# Shaping an antibody interface against a Selenomonas DUF6883 protein

The target is a DUF6883 domain-containing protein from Selenomonas: MTLEIRGYGIAVFPKEKLTQYALNPAKDKHKAEAFYSALGYQIQDAEELMRNVSLHINDFAAVEKPDNGYGKRFQIRMALTGKNGKTANVMTAWIQDKDTEVVRLISIYVTR

The starting binder is an antibody Fv: VH: QVQLVQSGAEVKKPGASVKVSCKASGYNFDNLLIHWVRQAPGQGLEWMGRILFKYGNTKYAPRLQDRVTMTRDTSTSTVYMELSSLRSEDTAVYYCARLPTDSKVYWGQGTTVTVSS VL: DVVMTQSPLSLPVTLGQPASISCKSSQSVERPSGKANLNWFQQRPGQSPRRLIYEASNRDSGVPDRFSGSGSGTDFTLKISRVEAEDVGVYYCMQNLFAPYTFGQGTRLEIK

Predicted structure:
Amino acid sequence: MTLEIRGYGIAVFPKEKLTQYALNPAKDKHKAEAFYSALGYQIQDAEELMRNVSLHINDFAAVEKPDNGYGKRFQIRMALTGKNGKTANVMTAWIQDKDTEVVRLISIYVTR
Amino acid sequence: QVQLVQSGAEVKKPGASVKVSCKASGYNFDNLLIHWVRQAPGQGLEWMGRILFKYGNTKYAPRLQDRVTMTRDTSTSTVYMELSSLRSEDTAVYYCARLPTDSKVYWGQGTTVTVSS
Amino acid sequence: DVVMTQSPLSLPVTLGQPASISCKSSQSVERPSGKANLNWFQQRPGQSPRRLIYEASNRDSGVPDRFSGSGSGTDFTLKISRVEAEDVGVYYCMQNLFAPYTFGQGTRLEIK
Repeated sequence: MTLEIRGYGIAVFPKEKLTQYALNPAKDKHKAEAFYSALGYQIQDAEELMRNVSLHINDFAAVEKPDNGYGKRFQIRMALTGKNGKTANVMTAWIQDKDTEVVRLISIYVTR
Repeated sequence: QVQLVQSGAEVKKPGASVKVSCKASGYNFDNLLIHWVRQAPGQGLEWMGRILFKYGNTKYAPRLQDRVTMTRDTSTSTVYMELSSLRSEDTAVYYCARLPTDSKVYWGQGTTVTVSS
Repeated sequence: DVVMTQSPLSLPVTLGQPASISCKSSQSVERPSGKANLNWFQQRPGQSPRRLIYEASNRDSGVPDRFSGSGSGTDFTLKISRVEAEDVGVYYCMQNLFAPYTFGQGTRLEIK
């Protein structure tokens, strides 16, 4: 799945980041439980979460991190309504590698 | 060291098609957008569209999307822009370019396309 | 489409004097973070364009410090503190937030 993050480039959004880490309780129990309790997402819901992120990510501000010379790092916090009808903040962290126009998802998690 | 080298000038009749090439060298192209911008004689710049090299994703200007096709050949590090159903108002210099938000910009040398009856 | 309107379209300047070019967009070209996707290009006679300014106020690499950009929202300005003979050419503002990316009509700078 690809999406454009306006002003930063094309995000390649691998489902495996969600199924192997963010929604996987065997990998990170606290993060996976937070997605389920806050938004109703479980490991089988990875594509639905990806669609929700893709639909809304350009509506929220990016906060850029200090330049370390290897790439542009930024975070986008989104208020998302999940499959359970509840709304929670979802943090996404991204990096655009130096001299590229592709951004990679570093992490995604429910936050306050 | 990065170069964008375009194919040579073209003269076409109305109704024909033109295909302009843009060969990139001196860099890994996979994660780069290549844009096409044209400039009619004595006129300003018009963005035509762009292509992401690795995956071939395209975005076209709505005015041109029925007539423009952008492709790439990963084995030769080359992008192509094809414009069909040519009209006299398509007479212009056509540029390929890297136009990233905040890293280095590169332009091809331009390709003159003349459409005359 | 976002319409970019430059003024003036013709700018004769005495060598060594300042020059100022206005660019107005038909809608905001700021990302939600507050950064503007507003660029200034210079095209010398017979040459490909060259970017001078990105994100409204950042000079591109190798651009002399006599060039500066400012503005926010829909109103932007390019200034040249002291015009030199090599500055002859056409100047374009460009927004790269919304496809299709759009340029202003151009401002032709000439030495009187």

The site combines strands and loops from three regions of the target: T2 to V12, the neighborhood of E64 and K72, and Q96 to V103. Target residues carry no prefix, while H: and L: mark the binder's heavy and light chains, each numbered sequentially. At the start, the heavy chain covers I10 and the stretch around E101, and the light chain meets R6, G7, Y8 and E64.

All structures and binding effects here are computed predictions, not experimental measurements. Each design is built from and compared with the working design, the best one so far.

## The heavy-chain loops facing Q96 to E101

Design 1 changes T to R at position H:101, in CDR-H3. Against the target, this makes for an essentially unchanged binder in the prediction. The threonine only grazes G7, whereas the longer arginine hydrogen-bonds to Q96. Elsewhere, L:S33 gains a hydrogen bond to E64, but L:R31 loses its bond to the G7 backbone and L:P32 leaves F60. Gains and losses may cancel, and the start remains the working design.

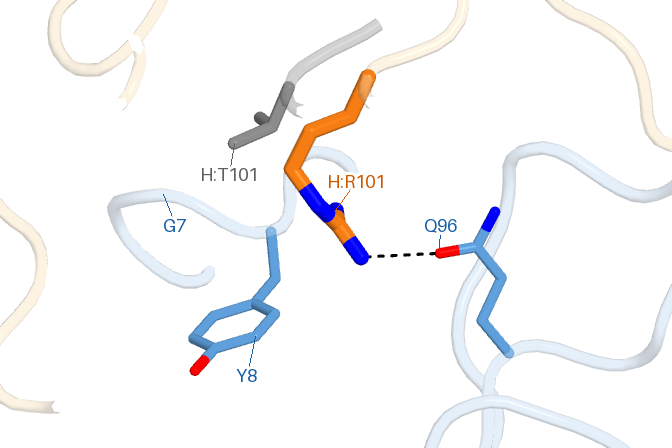
T to R at H:101, with the old side chain in gray, the new one in orange, and target G7, Y8 and Q96 in blue. The close-ups each come from a single predicted structure, whose polar contacts are dashed; the text counts only contacts that most of the models share.

Design 2 changes L to V at position H:33, in CDR-H1. For this variant, the predicted affinity improves. Leucine lies against I10 and E101 and bonds to E101 through its backbone, while valine keeps only the packing with E101. Its neighbors rearrange: H:H35 hydrogen-bonds to E101, H:R50 meets I10 and H:N57 meets T2, although the H:R98 salt bridge to E101 is among the contacts lost. The shorter side chain may let the surrounding residues settle closer. H:V33 is carried forward.

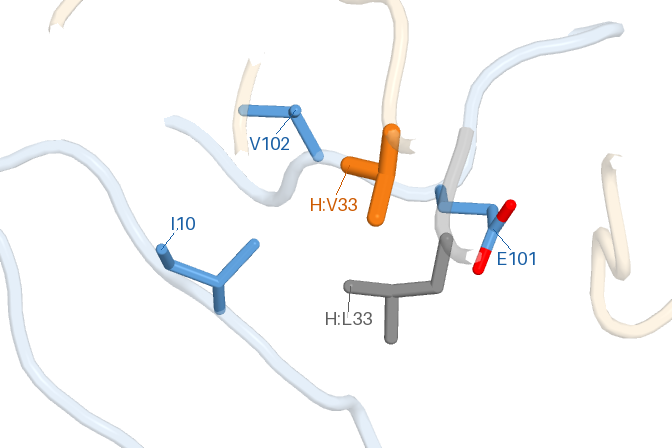
L to V at H:33, beside target I10, E101 and V102.

Design 3 introduces L to Q at position H:99, in CDR-H3, which keeps the modelled affinity about where it was. The leucine's backbone hydrogen-bonds to E101, and glutamine hardly reaches that residue. Added contact from H:P100 to D99 and T100 may compensate. The working design retains leucine.

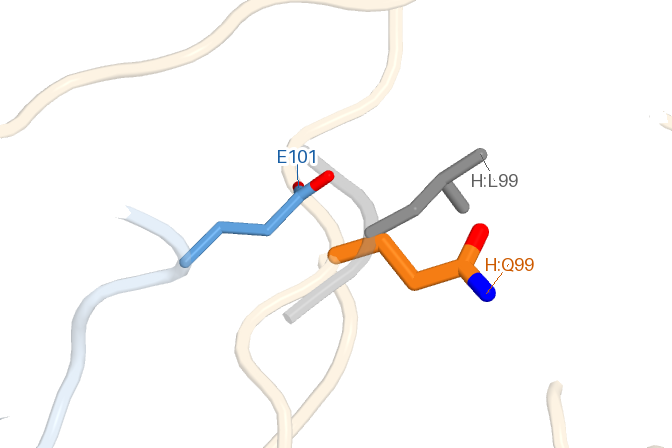
L to Q at H:99, with target E101.

Design 4, Y to R at position H:27 in CDR-H1, makes for a binder of much the same predicted strength. Tyrosine rests against D99, whereas arginine finds no lasting partner. The ring's contact appears dispensable, and a positive charge near an aspartate does not guarantee a salt bridge. The change is not kept.

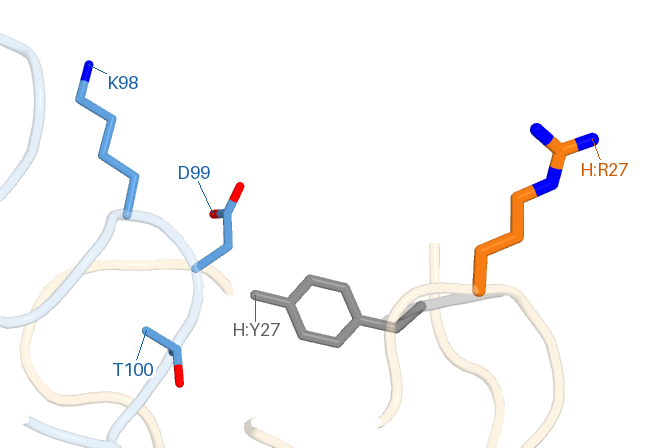
Y to R at H:27, with target K98, D99 and T100.

Design 5 repeats T to R at position H:101, now alongside H:V33. The computed affinity improves. Threonine only brushes K72 and Q96, while arginine lies along Y8 and hydrogen-bonds to Q96, as H:D102 now does too. Arginine suits such a spot because its flat, charged tip can rest against an aromatic ring while donating hydrogen bonds.

The Y8 contact is absent in design 1, so valine at H:33 may alter how this loop sits. A change that is neutral in one background can help in another. H:R101 joins the working design.

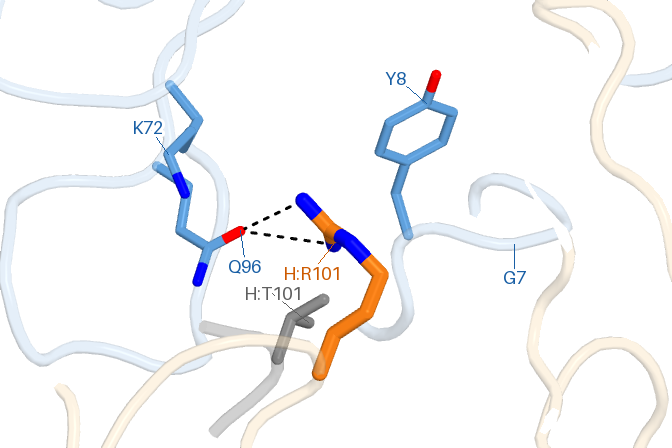
T to R at H:101, among target G7, Y8, K72 and Q96.

Design 6 introduces P to K at position H:100, in CDR-H3, and sharply lowers the predicted affinity. Proline sits against E101. Lysine shifts to D99 and T100 without forming a salt bridge, and H:D102 loses its hydrogen bond to Q96. Accommodating so long a side chain may disturb the loop, however attractive the nearby acids look. Proline stays.

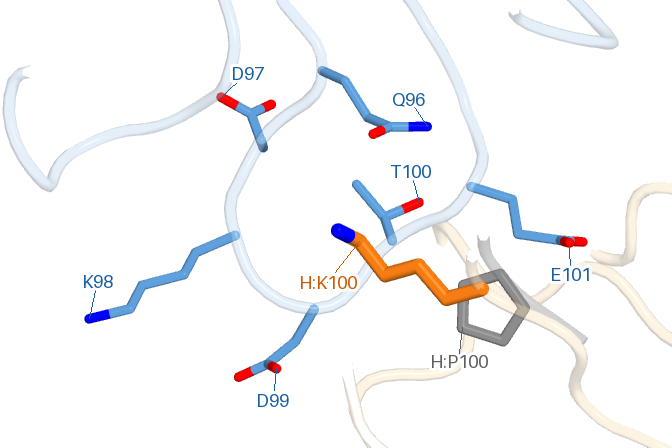
P to K at H:100, with the target stretch from Q96 to E101.

## The acidic side chains E64 and E101

Design 7, S to R at position L:33 in CDR-L1, makes for a worse binder by prediction. Serine nestles against E64 and hydrogen-bonds to it. Arginine gives this up and merely skims A62 and V63. A short hydroxyl seems to match the distance to E64, where a long side chain overshoots. The working design keeps serine.

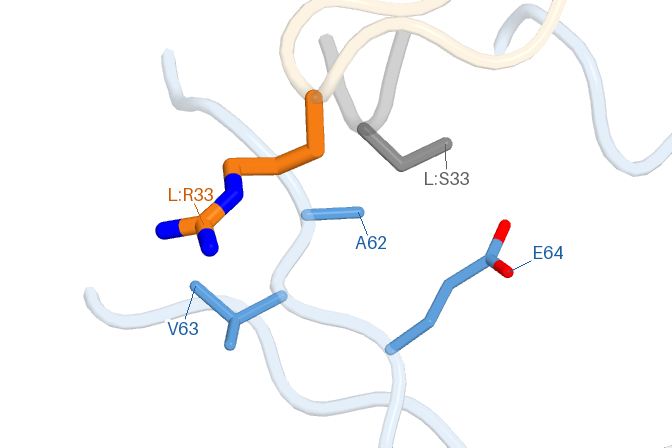
S to R at L:33, near target A62, V63 and E64.

Design 8 changes P to I at position H:100, and the expected affinity holds steady. Isoleucine preserves proline's contact with E101 and extends to D99 and T100, while the bond from H:D102 to Q96 survives. The proline ring thus seems replaceable by another compact, nonpolar group. The wider contact brings no clear advantage, so the change is not adopted.

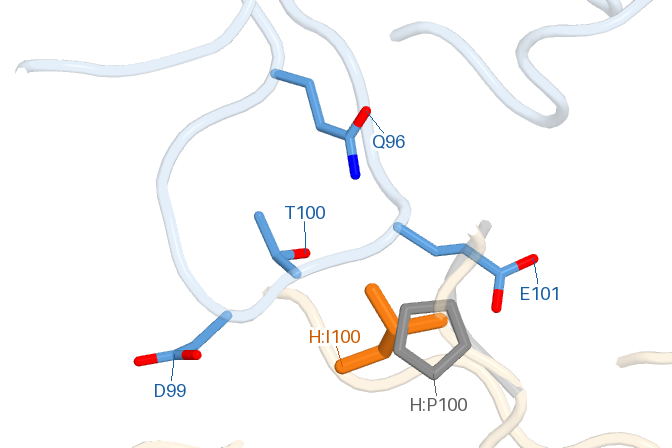
P to I at H:100, with target Q96, D99, T100 and E101.

Design 9 introduces H to Y at position H:35, in CDR-H1, which lowers the modelled affinity. Histidine fits against E101 and hydrogen-bonds to it, but tyrosine makes only glancing contact. H:R98 regains its salt bridge to E101, while H:D102 loses its bridge to K72. Tyrosine can also donate a hydrogen bond, but its greater length probably misplaces the donor. Histidine remains.

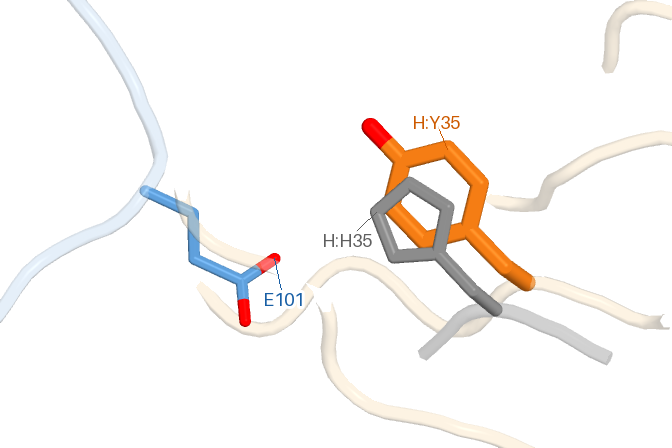
H to Y at H:35, beside target E101.

## The surface from G7 and Y8 across to E101

Design 10, R to G at position H:101, makes for a weaker predicted binder. Without a side chain, the position loses both the packing with Y8 and the hydrogen bond to Q96, and H:D102 also releases Q96. This supports the reading that the arginine side chain does useful work, although glycine may loosen the loop as well. Arginine is retained.

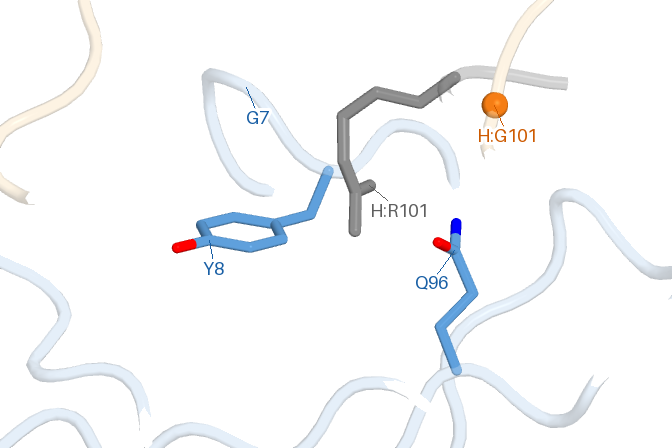
R to G at H:101, with target G7, Y8 and Q96.

Design 11 changes N to T at position L:37, in CDR-L1, and the computed affinity declines. Asparagine lies against G7 and hydrogen-bonds to its backbone, which the shorter, branched threonine scarcely reaches. H:R101 and L:R31 now bond to that backbone instead, and both H:R101 and H:D102 lose their bonds to Q96. Asparagine may therefore help organize contacts across both chains, and it stays.

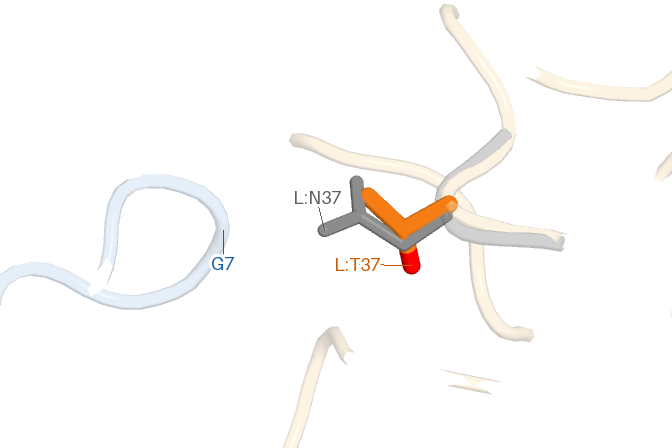
N to T at L:37, next to target G7.

Design 12 introduces P to Y at position H:100 and greatly lowers the predicted affinity. Like isoleucine, tyrosine keeps the E101 contact and adds D99 and T100, so these contacts alone do not explain the result. Like lysine, however, it costs H:D102 its bond to Q96, and here H:N31 also parts from V102. Together, the variants suggest that long or bulky side chains displace neighboring contacts. The working design keeps proline.

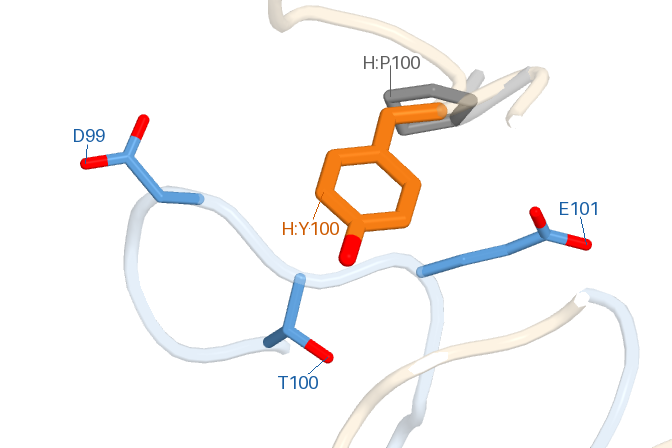
P to Y at H:100, alongside target D99, T100 and E101.

Design 13, R to W at position L:31 in CDR-L1, makes for a far worse binder in the prediction. Arginine runs across G7 and Y8 and forms a salt bridge with E64. Tryptophan holds only the Y8 contact. The hydrogen bonds from L:N37 to G7, and from H:R101 and H:D102 to Q96, disappear too. Both the missing charge and the broad, rigid ring plausibly contribute. The change is set aside.

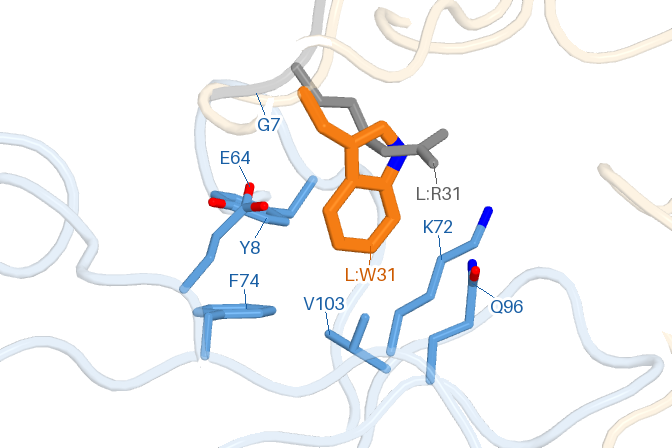
R to W at L:31, with the old binder overlaid on the new pose and target residues including G7, Y8, E64 and Q96.

## CDR-L3 and the base of CDR-H3

Design 14 changes L to F at position L:97, in CDR-L3. For this variant, the modelled affinity improves. Leucine contacts R6 alone, whereas phenylalanine covers R6 and G7, and its backbone hydrogen-bonds to that of G7. H:D102 also settles against K72. An aromatic face suits both an arginine and the exposed backbone of a glycine, and it may position the main chain for the new bond. L:F97 enters the working design.

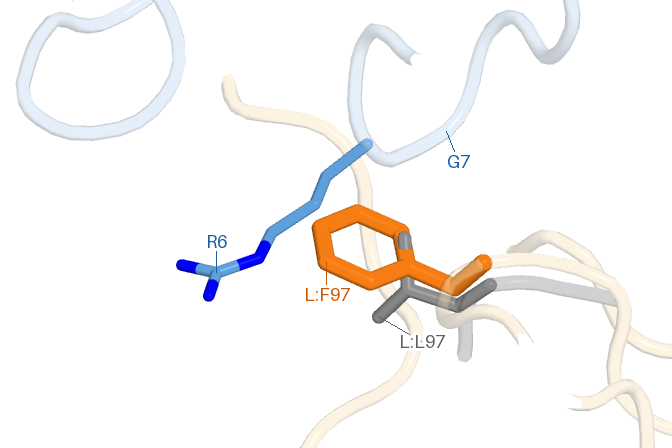
L to F at L:97, with target R6 and G7.

Design 15 introduces R to N at position H:98, in CDR-H3, and leaves the expected affinity about the same. Arginine hydrogen-bonds to the D99 backbone, while asparagine has only a faint contact with E101. A new bond from the H:L99 backbone to E101 may offset the loss. The change is not carried forward.

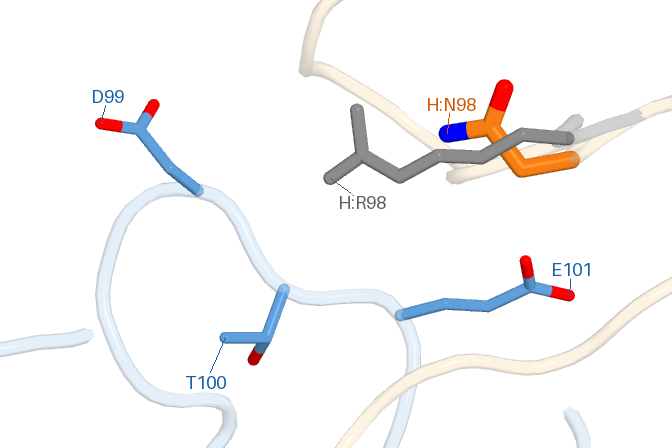
R to N at H:98, near target D99, T100 and E101.

## The whole interface

The best design overall is design 14, which combines H:V33, H:R101 and L:F97 and is predicted to bind far better than the start.

Its sequence is: VH: QVQLVQSGAEVKKPGASVKVSCKASGYNFDNLVIHWVRQAPGQGLEWMGRILFKYGNTKYAPRLQDRVTMTRDTSTSTVYMELSSLRSEDTAVYYCARLPRDSKVYWGQGTTVTVSS VL: DVVMTQSPLSLPVTLGQPASISCKSSQSVERPSGKANLNWFQQRPGQSPRRLIYEASNRDSGVPDRFSGSGSGTDFTLKISRVEAEDVGVYYCMQNFFAPYTFGQGTRLEIK

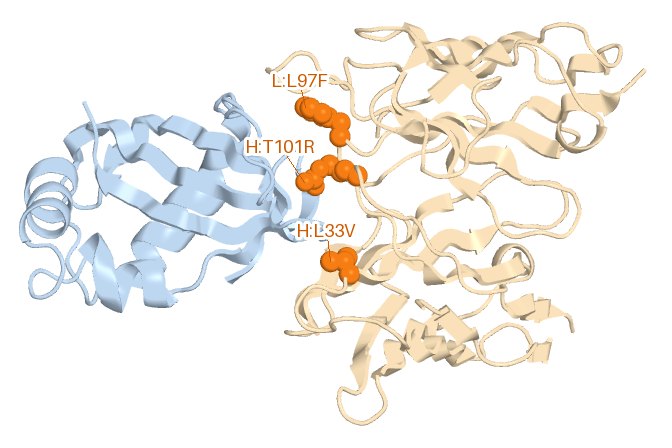
The final complex, with the target in pale blue, the binder in pale orange, and the side chains that differ from the start as orange spheres.

On the heavy chain, the predictions favor compact residues around E101: valine at H:33, a hydrogen-bonding histidine at H:35, and proline or isoleucine at H:100. With H:V33 present, they favor the reach of arginine at H:101, toward Y8 and Q96. Next to it, H:D102 links K72 and Q96. It is never varied, but many of the weaker predicted binders lose its bond to Q96. Positions H:27, H:98 and H:99 tolerate the changes tried.

On the light chain, the predictions favor arginine at L:31 and a short hydroxyl at L:33 to engage E64, asparagine at L:37 to bond with the G7 backbone, and an aromatic ring at L:97 over R6 and G7.

They argue against long or bulky residues at H:100, against removing the side chain at H:101, and against trading the L:31 salt bridge for a large ring. At H:35, L:33 and L:37, being polar is not enough: the predictions favor a side chain whose length and shape bring its donor to the target.